User: The target is the Plasmodium RESA N-terminal domain-containing protein from Thermoprotei, possibly just one domain: MSNTGDCLDHYIKAVDEGGSHVDSEPEKTLETLYKVFEEIIKILAYHHNVEDVMSRVEFFGEWSIEDLTNTINQLSEVYGEEIILLWDDILAFYTLNEKDPSKIKEMLDLFKIFLIKISSEICREK

The starting nanobody, numbered sequentially, is: QVQLQESGGGLVQPGGSLRLSCAASGTDSRSNLMGWYRQAPGKERELVASINSRGRAYYAESVEGRFTISRDNVKNTLYLQMNSLKPEDTAMYYCRDITFDSWGQGTQVTVSS

Modelled complex:
Amino acid sequence: MSNTGDCLDHYIKAVDEGGSHVDSEPEKTLETLYKVFEEIIKILAYHHNVEDVMSRVEFFGEWSIEDLTNTINQLSEVYGEEIILLWDDILAFYTLNEKDPSKIKEMLDLFKIFLIKISSEICREK
Amino acid sequence: QVQLQESGGGLVQPGGSLRLSCAASGTDSRSNLMGWYRQAPGKERELVASINSRGRAYYAESVEGRFTISRDNVKNTLYLQMNSLKPEDTAMYYCRDITFDSWGQGTQVTVSS
Repeated sequence: MSNTGDCLDHYIKAVDEGGSHVDSEPEKTLETLYKVFEEIIKILAYHHNVEDVMSRVEFFGEWSIEDLTNTINQLSEVYGEEIILLWDDILAFYTLNEKDPSKIKEMLDLFKIFLIKISSEICREK
Repeated sequence: QVQLQESGGGLVQPGGSLRLSCAASGTDSRSNLMGWYRQAPGKERELVASINSRGRAYYAESVEGRFTISRDNVKNTLYLQMNSLKPEDTAMYYCRDITFDSWGQGTQVTVSS
């Protein structure tokens, strides 16, 4: 599972790269944030053994939007409302195709802080 | 499976107001992002407002300050209060559960002198 020193580093780097382009390519930044968040949800589901979702995904071989949402709801018992608020913002801006770089960057900064925090927690099992 | 039903559309003069409702059934208290879309003749369907399960609202620039989205999680009902209506707001308005990708049938809003 998470047994190396670069556990979430490439996701954090991807968010940073998205941030460097937010002024010129806000749609691409939003797509990156959405994709990274999806992957983080899956990683956290495995780490916290979200049994009902993982059993369904194992049986069907794929994640649905419902699976991701159910996972976030269960993970909020561990991480509190922060993970729900991050997901809501990313999904809302992505579906609106938000263009305002300052709104996107504010959300991106909060997401990055969250990624660093969970990396220090789940990647310590070396 | 969520089923959505819109109501409250109609004919209104410019500057007038309408309140749309969307009743949701087949789901209970799941966290989701709900939204209102609109489609004018010959144009693509566009998101005009969305609201999360905590009541935080997000608006397209074209309606910000004039439209207010709200939700009642006890009644499982989504609302769109539309004020200062303009002819360019004329469209079929659709309720959507964005998280679970479910759509209502639409309700017509016509803003005409």

Advisor: All structures and binding outcomes here are computed, with no laboratory measurements behind them.

User: Binder Arg54 forms a salt bridge with target Glu81, while binder Tyr58 hydrogen-bonds to target Asp89 and lies against Ala92 and Phe93. With R54G and Y58F, would binding stay the same?

Advisor: No, it is predicted to fall sharply, and no reliable pose emerges. Losing a charge pair and a hydroxyl together may be too costly.

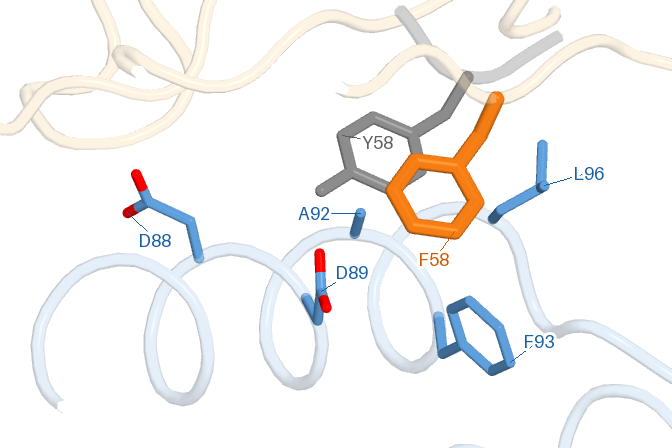
Y58F (old side chain gray, new orange) is shown near target Asp89, Ala92 and Phe93 (blue). The close-ups each come from a single predicted structure, whose polar contacts are dashed; the text goes by what most predictions agree on, which may be fewer bonds.

User: Binder Asn52 hydrogen-bonds to target Asp88, and binder Thr99 rests on target Thr69. How does N52G, Y58D and T99Q compare with the template, still the starting design?

Advisor: Predicted binding is much worse, with placement uncertain. Binder Asp58 may repel target Asp89, and glycine cannot supply asparagine's side-chain bond.

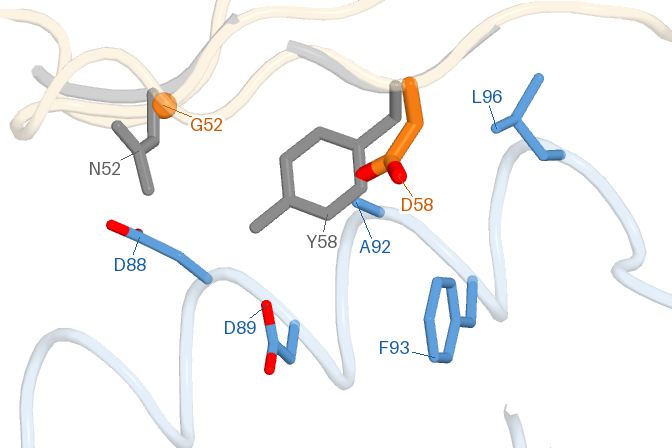
Y58D and N52G are overlaid on the earlier pose, beside target Asp88 and Asp89.

User: I can only afford improvements. Does R54Y, Y58I and Y59T qualify? Binder Tyr59 just grazes target Leu96.

Advisor: It doesn't; computed binding drops steeply and the pose is unresolved. Losing the positive charge at 54 and the ring at 58 probably outweighs the peripheral replacement.

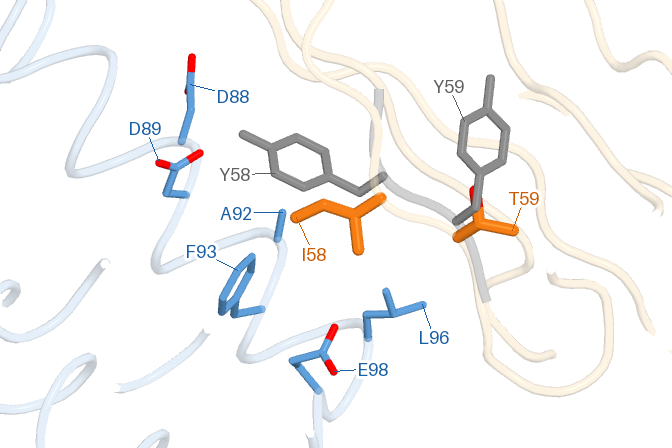
Y58I and Y59T appear with target Asp89, Phe93 and Leu96.

User: Binder Leu33 sits against target Leu91 and Ala92. Is L33I with R54S a gain or a loss?

Advisor: A large predicted loss, with no dependable pose. Serine cannot form the salt bridge, and isoleucine's earlier branching may fit less well.

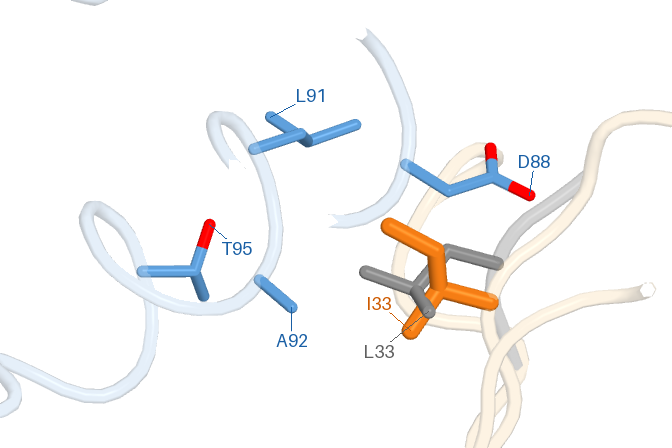
L33I is drawn beside target Leu91 and Ala92.

User: Binder Phe100 leans on target Glu66 and Thr69. What is expected from N52Y, R54K and F100T?

Advisor: The prediction is much weaker binding, without a clear pose. Lysine keeps the charge, but the other replacements prevent judging whether it can stand in for arginine.

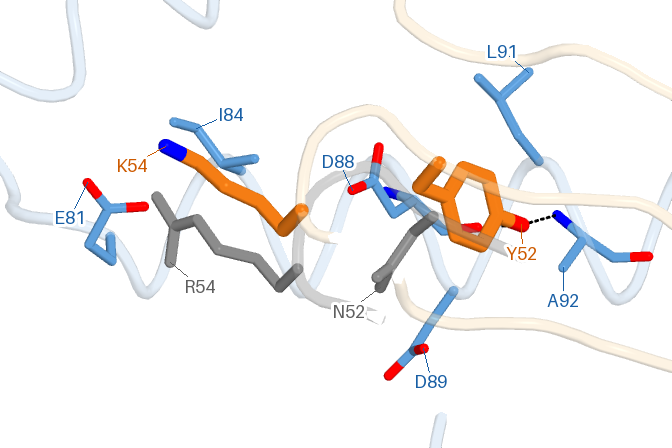
N52Y and R54K are shown with target Glu81, Asp88 and Asp89.

User: With R54S, Y58L and F100L as the only differences, would binding hold?

Advisor: No, modelled binding decreases greatly, and docking is uncertain. The leucines remain hydrophobic but lack flat aromatic faces, and the salt bridge partner is again missing.

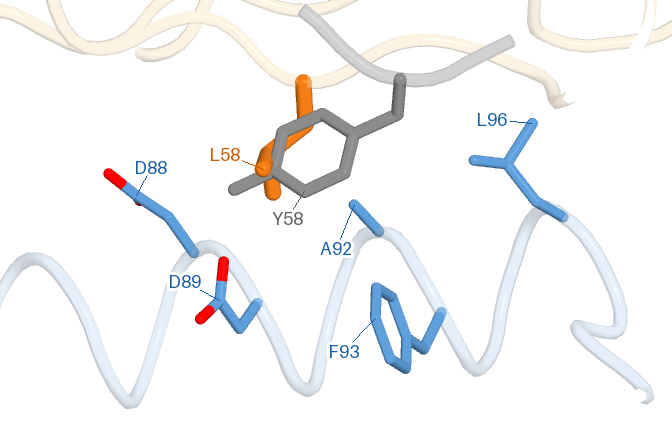
Y58L appears beside target Asp89, Ala92 and Phe93.

User: Following N52R, R54A and F100R, how does the binder compare?

Advisor: It is predicted to bind far worse, with no trustworthy pose. Extra positive charge might suit this acidic surface, yet here it apparently cannot compensate for removing binder Arg54.

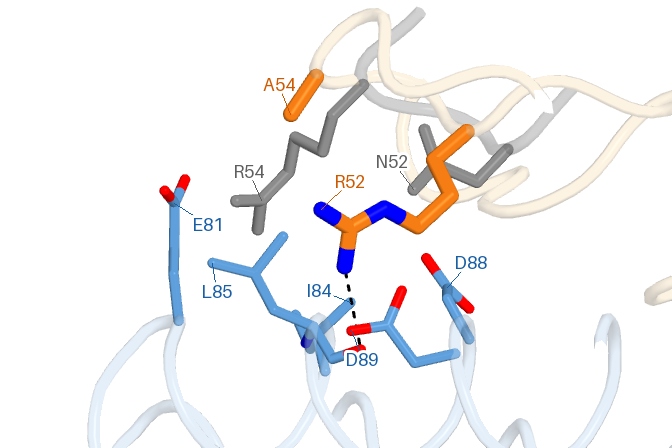
N52R and R54A are drawn near target Glu81, Asp88 and Asp89.

User: Binder Ser50 only brushes target Ala92. Does S50A, Y58T and Y59I earn a place in my budget?

Advisor: No, predicted binding falls heavily and no pose is convincing. Since positions 50 and 59 make little contact, shrinking binder Tyr58 is the likeliest cause.

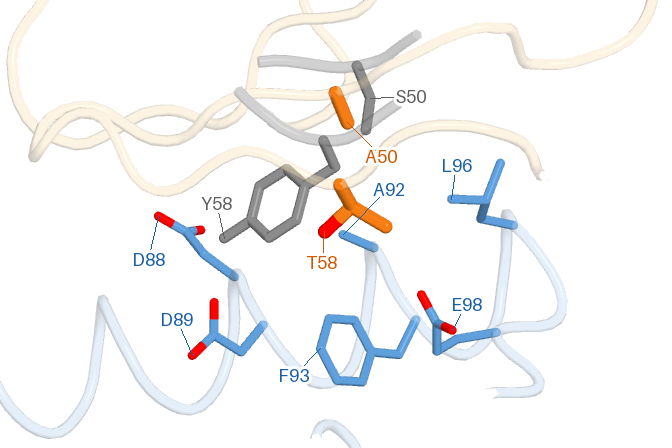
Y58T and S50A are shown with target Asp89, Ala92 and Phe93.

User: Binder Arg30 has no steady contact, Ser31 hydrogen-bonds to target Asn73, and Arg56 pairs with target Asp89. Would R30E, S31A and R56D help or hurt?

Advisor: They hurt badly in the prediction, leaving the pose undefined. Two charge reversals plausibly create repulsion from the acidic target, while alanine removes a hydroxyl.

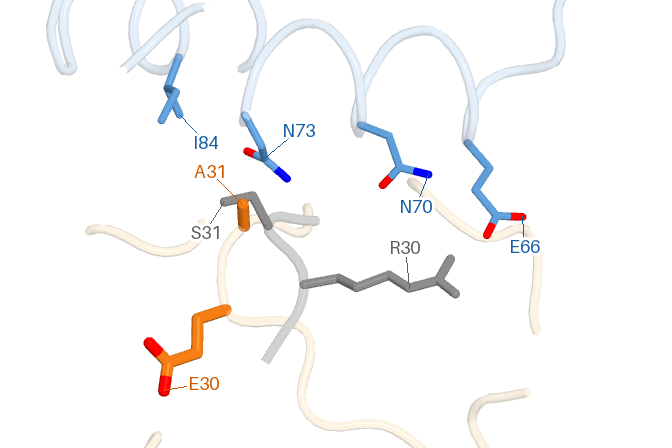
S31A and R30E appear near target Glu66, Asn70 and Asn73.

User: Binder Ile98 lightly touches target Leu91 and Thr95. What should I expect from Y59R with I98K?

Advisor: Binding is expected to be greatly diminished, with no settled pose. Such faint contacts hardly explain it, though charges may be unwelcome beside the target's leucines.

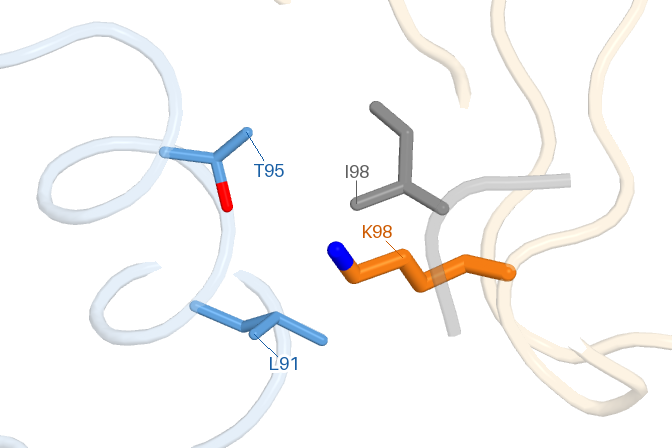
I98K is drawn beside target Leu91 and Thr95.

User: Would binding remain the same with N52R, R54G and Y58F?

Advisor: No, computed binding is far lower and placement unreliable. Adding an arginine at 52 does not rescue the first variant.

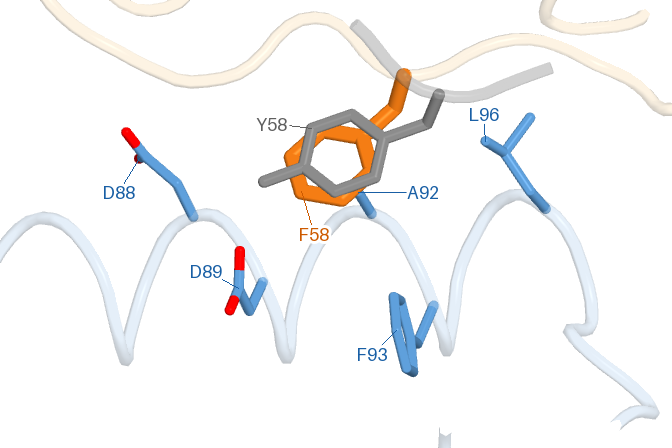
Y58F is shown against target Asp89, Ala92 and Phe93.

User: How does L33I with T99V compare with the template?

Advisor: It is predicted to bind worse. Binder Ile33 keeps target Leu91 but loses Ala92, a possible cause, although binder Val99 touches target Glu66 and Thr69 and binder Ser53 gains a hydrogen bond to target Asp88. L33I fares much worse alongside R54S, which suggests binder Arg54 matters.

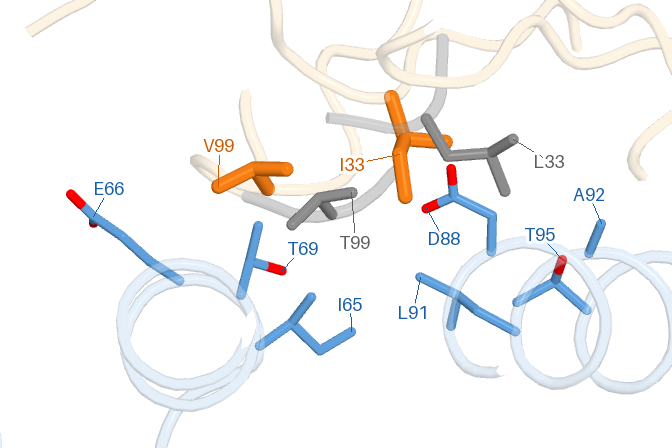
T99V and L33I appear with target Glu66, Thr69, Leu91 and Ala92.

User: Binder Asn52 still bonds to target Asp88, and binder Thr99 touches target Thr69. Does N52R with T99S merit my budget?

Advisor: It does; predicted binding rises greatly, making this the new template. Binder Arg52 lies along target Leu85 and Asp88, hydrogen-bonds to the Leu85 backbone and forms a salt bridge with Asp89. Binder Ser99 adds a backbone hydrogen bond to target Thr69. Either replacement could drive the gain. Unlike earlier N52R variants, this one keeps Arg54, so the arginines may be complementary.

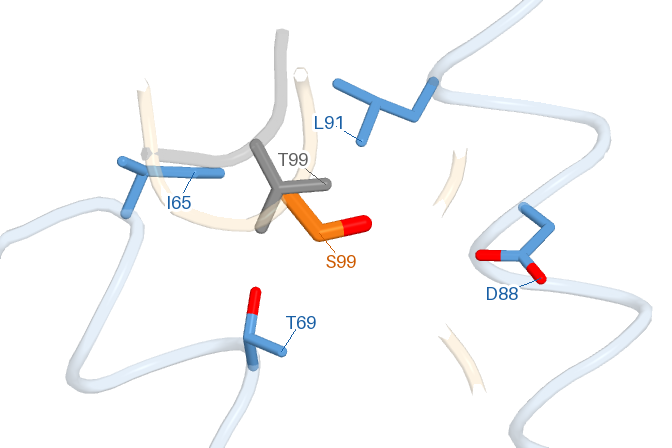
T99S is drawn near target Ile65 and Thr69.

User: Binder Asn32 has no stable contact, while Leu33 and Tyr58 still meet target Ala92 and its neighbours. Is N32L, L33F and Y58N a gain or a loss?

Advisor: A large modelled loss, with a shifted pose. Binder Leu32 reaches target Ile84 and binder Phe33 extends to target Thr95 and Leu96, but binder Asn58 touches only Leu96. Binder Arg52 leaves target Leu85 and gains a salt bridge with Asp88. More bulk at 33 and less at 58 may unseat the binder.

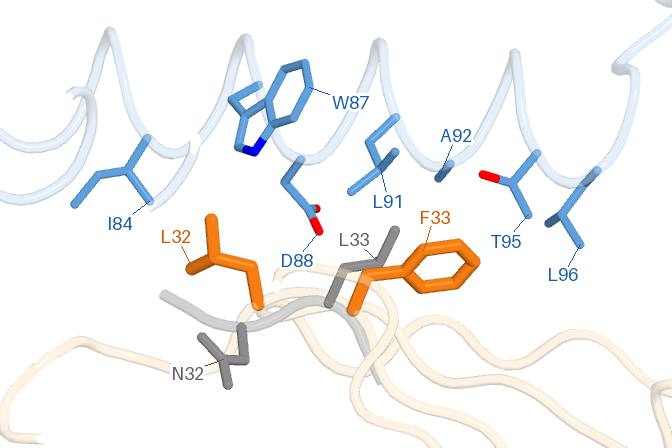
L33F and N32L are shown with target Ile84, Leu91, Thr95 and Leu96.

User: In this template, binder Ser31 touches target Ile84, and binder Arg54 contacts target Leu85 as well as Glu81. What is the outlook for S31R, R54N and Y58I?

Advisor: Binding is predicted to be much weaker. Binder Arg31 moves to target Asn73, binder Asn54 retains only target Leu85, and binder Ile58 only target Phe93. Binder Arg56 loses its salt bridge too, and binder Leu47 leaves target Thr95. Together, these losses likely explain the decline.

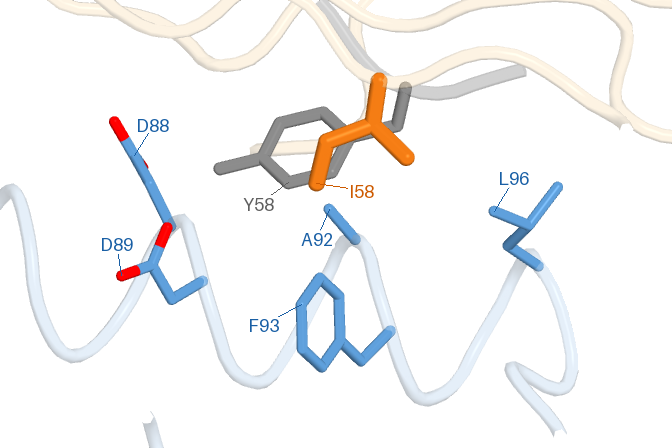
Y58I appears near target Asp89, Ala92 and Phe93.

User: Binder Ser99 bonds to target Thr69, and binder Asp101 skims target Ile65. Would Y58Q, S99M and D101G leave binding unchanged?

Advisor: No, it is predicted to plunge, with no credible pose. The ring at 58 is gone, and methionine may crowd the space serine occupies.

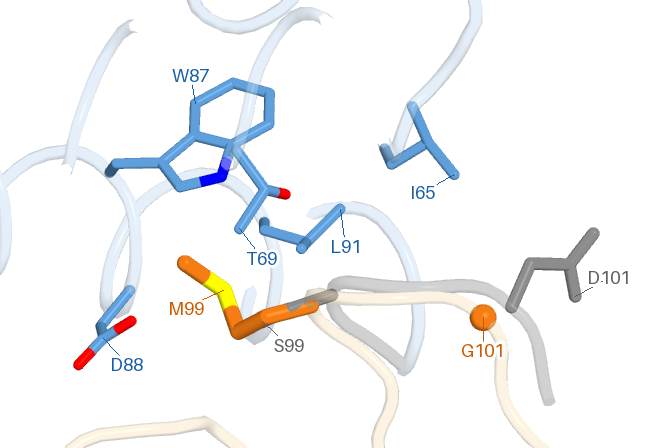
S99M and D101G are drawn with target Ile65, Thr69 and Leu91.

User: How does the binder compare after just R54S and Y58I?

Advisor: Computed binding is far worse and the pose uncertain. Even with Arg52, the binder apparently cannot spare both the salt bridge and the ring.

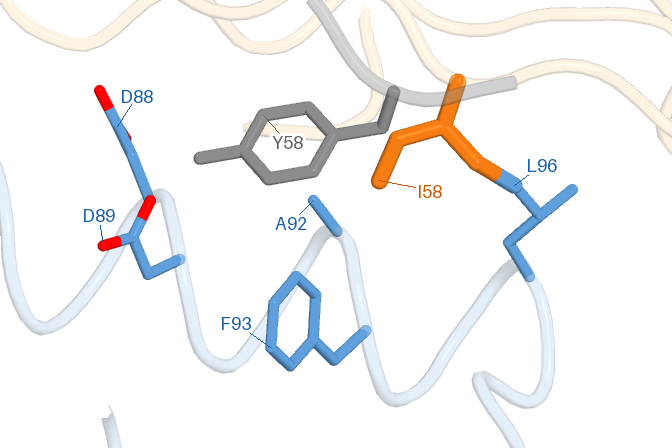
Y58I is shown beside target Asp89, Ala92 and Phe93.

User: Binder Asp28 makes no lasting contact, Tyr58 still bonds to target Asp89, and Phe100 touches target Glu66, Thr69 and Asn70. Does D28I, Y58F and F100R qualify for my budget?

Advisor: It qualifies; predicted binding goes up, and this becomes the template. Binder Phe58 loses the hydrogen bond but keeps the packing, suggesting the ring matters more than the hydroxyl and that R54G harms the earlier Y58F variants. Binder Arg100 forms a salt bridge with target Glu66. Binder Ile28 makes no steady contact, but nearby Ser29 and Arg30 gain hydrogen bonds to target Asn73, and Arg30 another to target Ser76. The credit cannot be divided among the replacements.

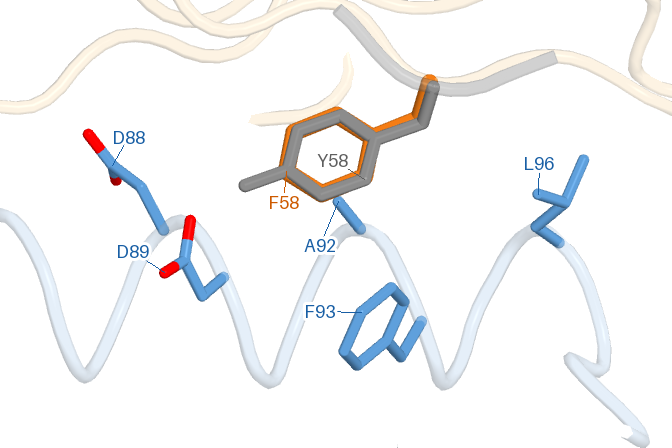
Y58F appears against target Asp89, Ala92 and Phe93.

User: Binder Ser29 and Ser31 now both hydrogen-bond to target Asn73, and Ser31 also bonds to target Asp88 and touches Ile84. Is S29H with S31V a gain or a loss?

Advisor: Neither; predicted binding is about the same, so the template stays. Binder His29 has no steady contact and binder Arg30 loses its bond to target Asn73, while binder Val31 nestles against target Thr69, Ile72, Asn73 and Ile84. That packing may offset the lost hydrogen bonds.

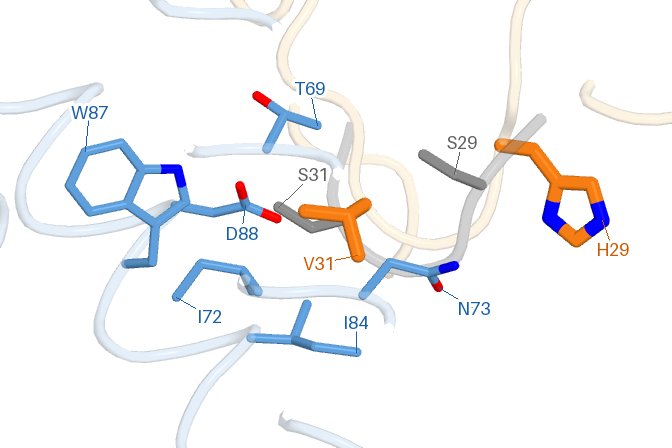
S31V and S29H are drawn with target Ile72, Asn73, Ile84 and Asp88.

User: Which design is best overall?

Advisor: The one carrying D28I, N52R, Y58F, T99S and F100R, predicted to bind far better than the start, with a confidently modelled interface: QVQLQESGGGLVQPGGSLRLSCAASGTISRSNLMGWYRQAPGKERELVASIRSRGRAFYAESVEGRFTISRDNVKNTLYLQMNSLKPEDTAMYYCRDISRDSWGQGTQVTVSS

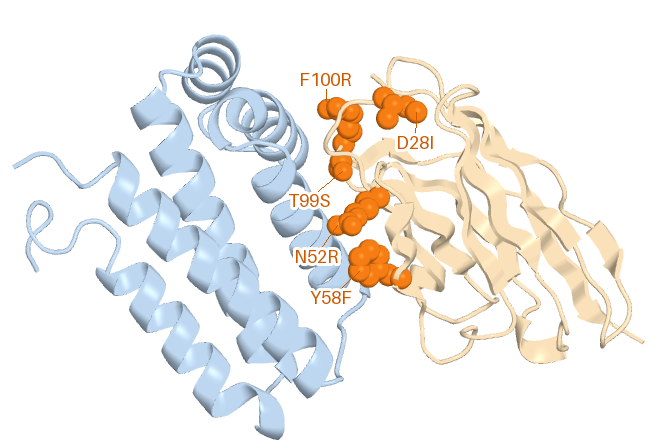
The final complex shows the target in pale blue, the binder in pale orange and changed side chains as orange spheres.

User: What does this target want from a binder?

Advisor: The predictions favor arginines placed against the acidic residues of its helices. Binder Arg54 pairs with target Glu81, Arg52 and Arg56 with target Asp89, Arg100 with target Glu66, and Arg30 with target Glu77.

They also favor an aromatic ring at binder position 58, over target Ala92 and Phe93, with binder Leu33, Leu47 and Ile98 covering the patch of target Leu91, Ala92, Thr95 and Leu96. Small serines suit binder positions 29, 31 and 99, near target Asn73 and Thr69, although histidine at 29 with valine at 31 is tolerated.

Every variant that replaces binder Arg54 or removes the ring at 58 is predicted to bind far worse. The predictions also argue against acidic replacements facing this surface, reshaping binder Leu33, and charges at binder positions 59 and 98. Because replacements always come in groups, each individual preference remains an inference.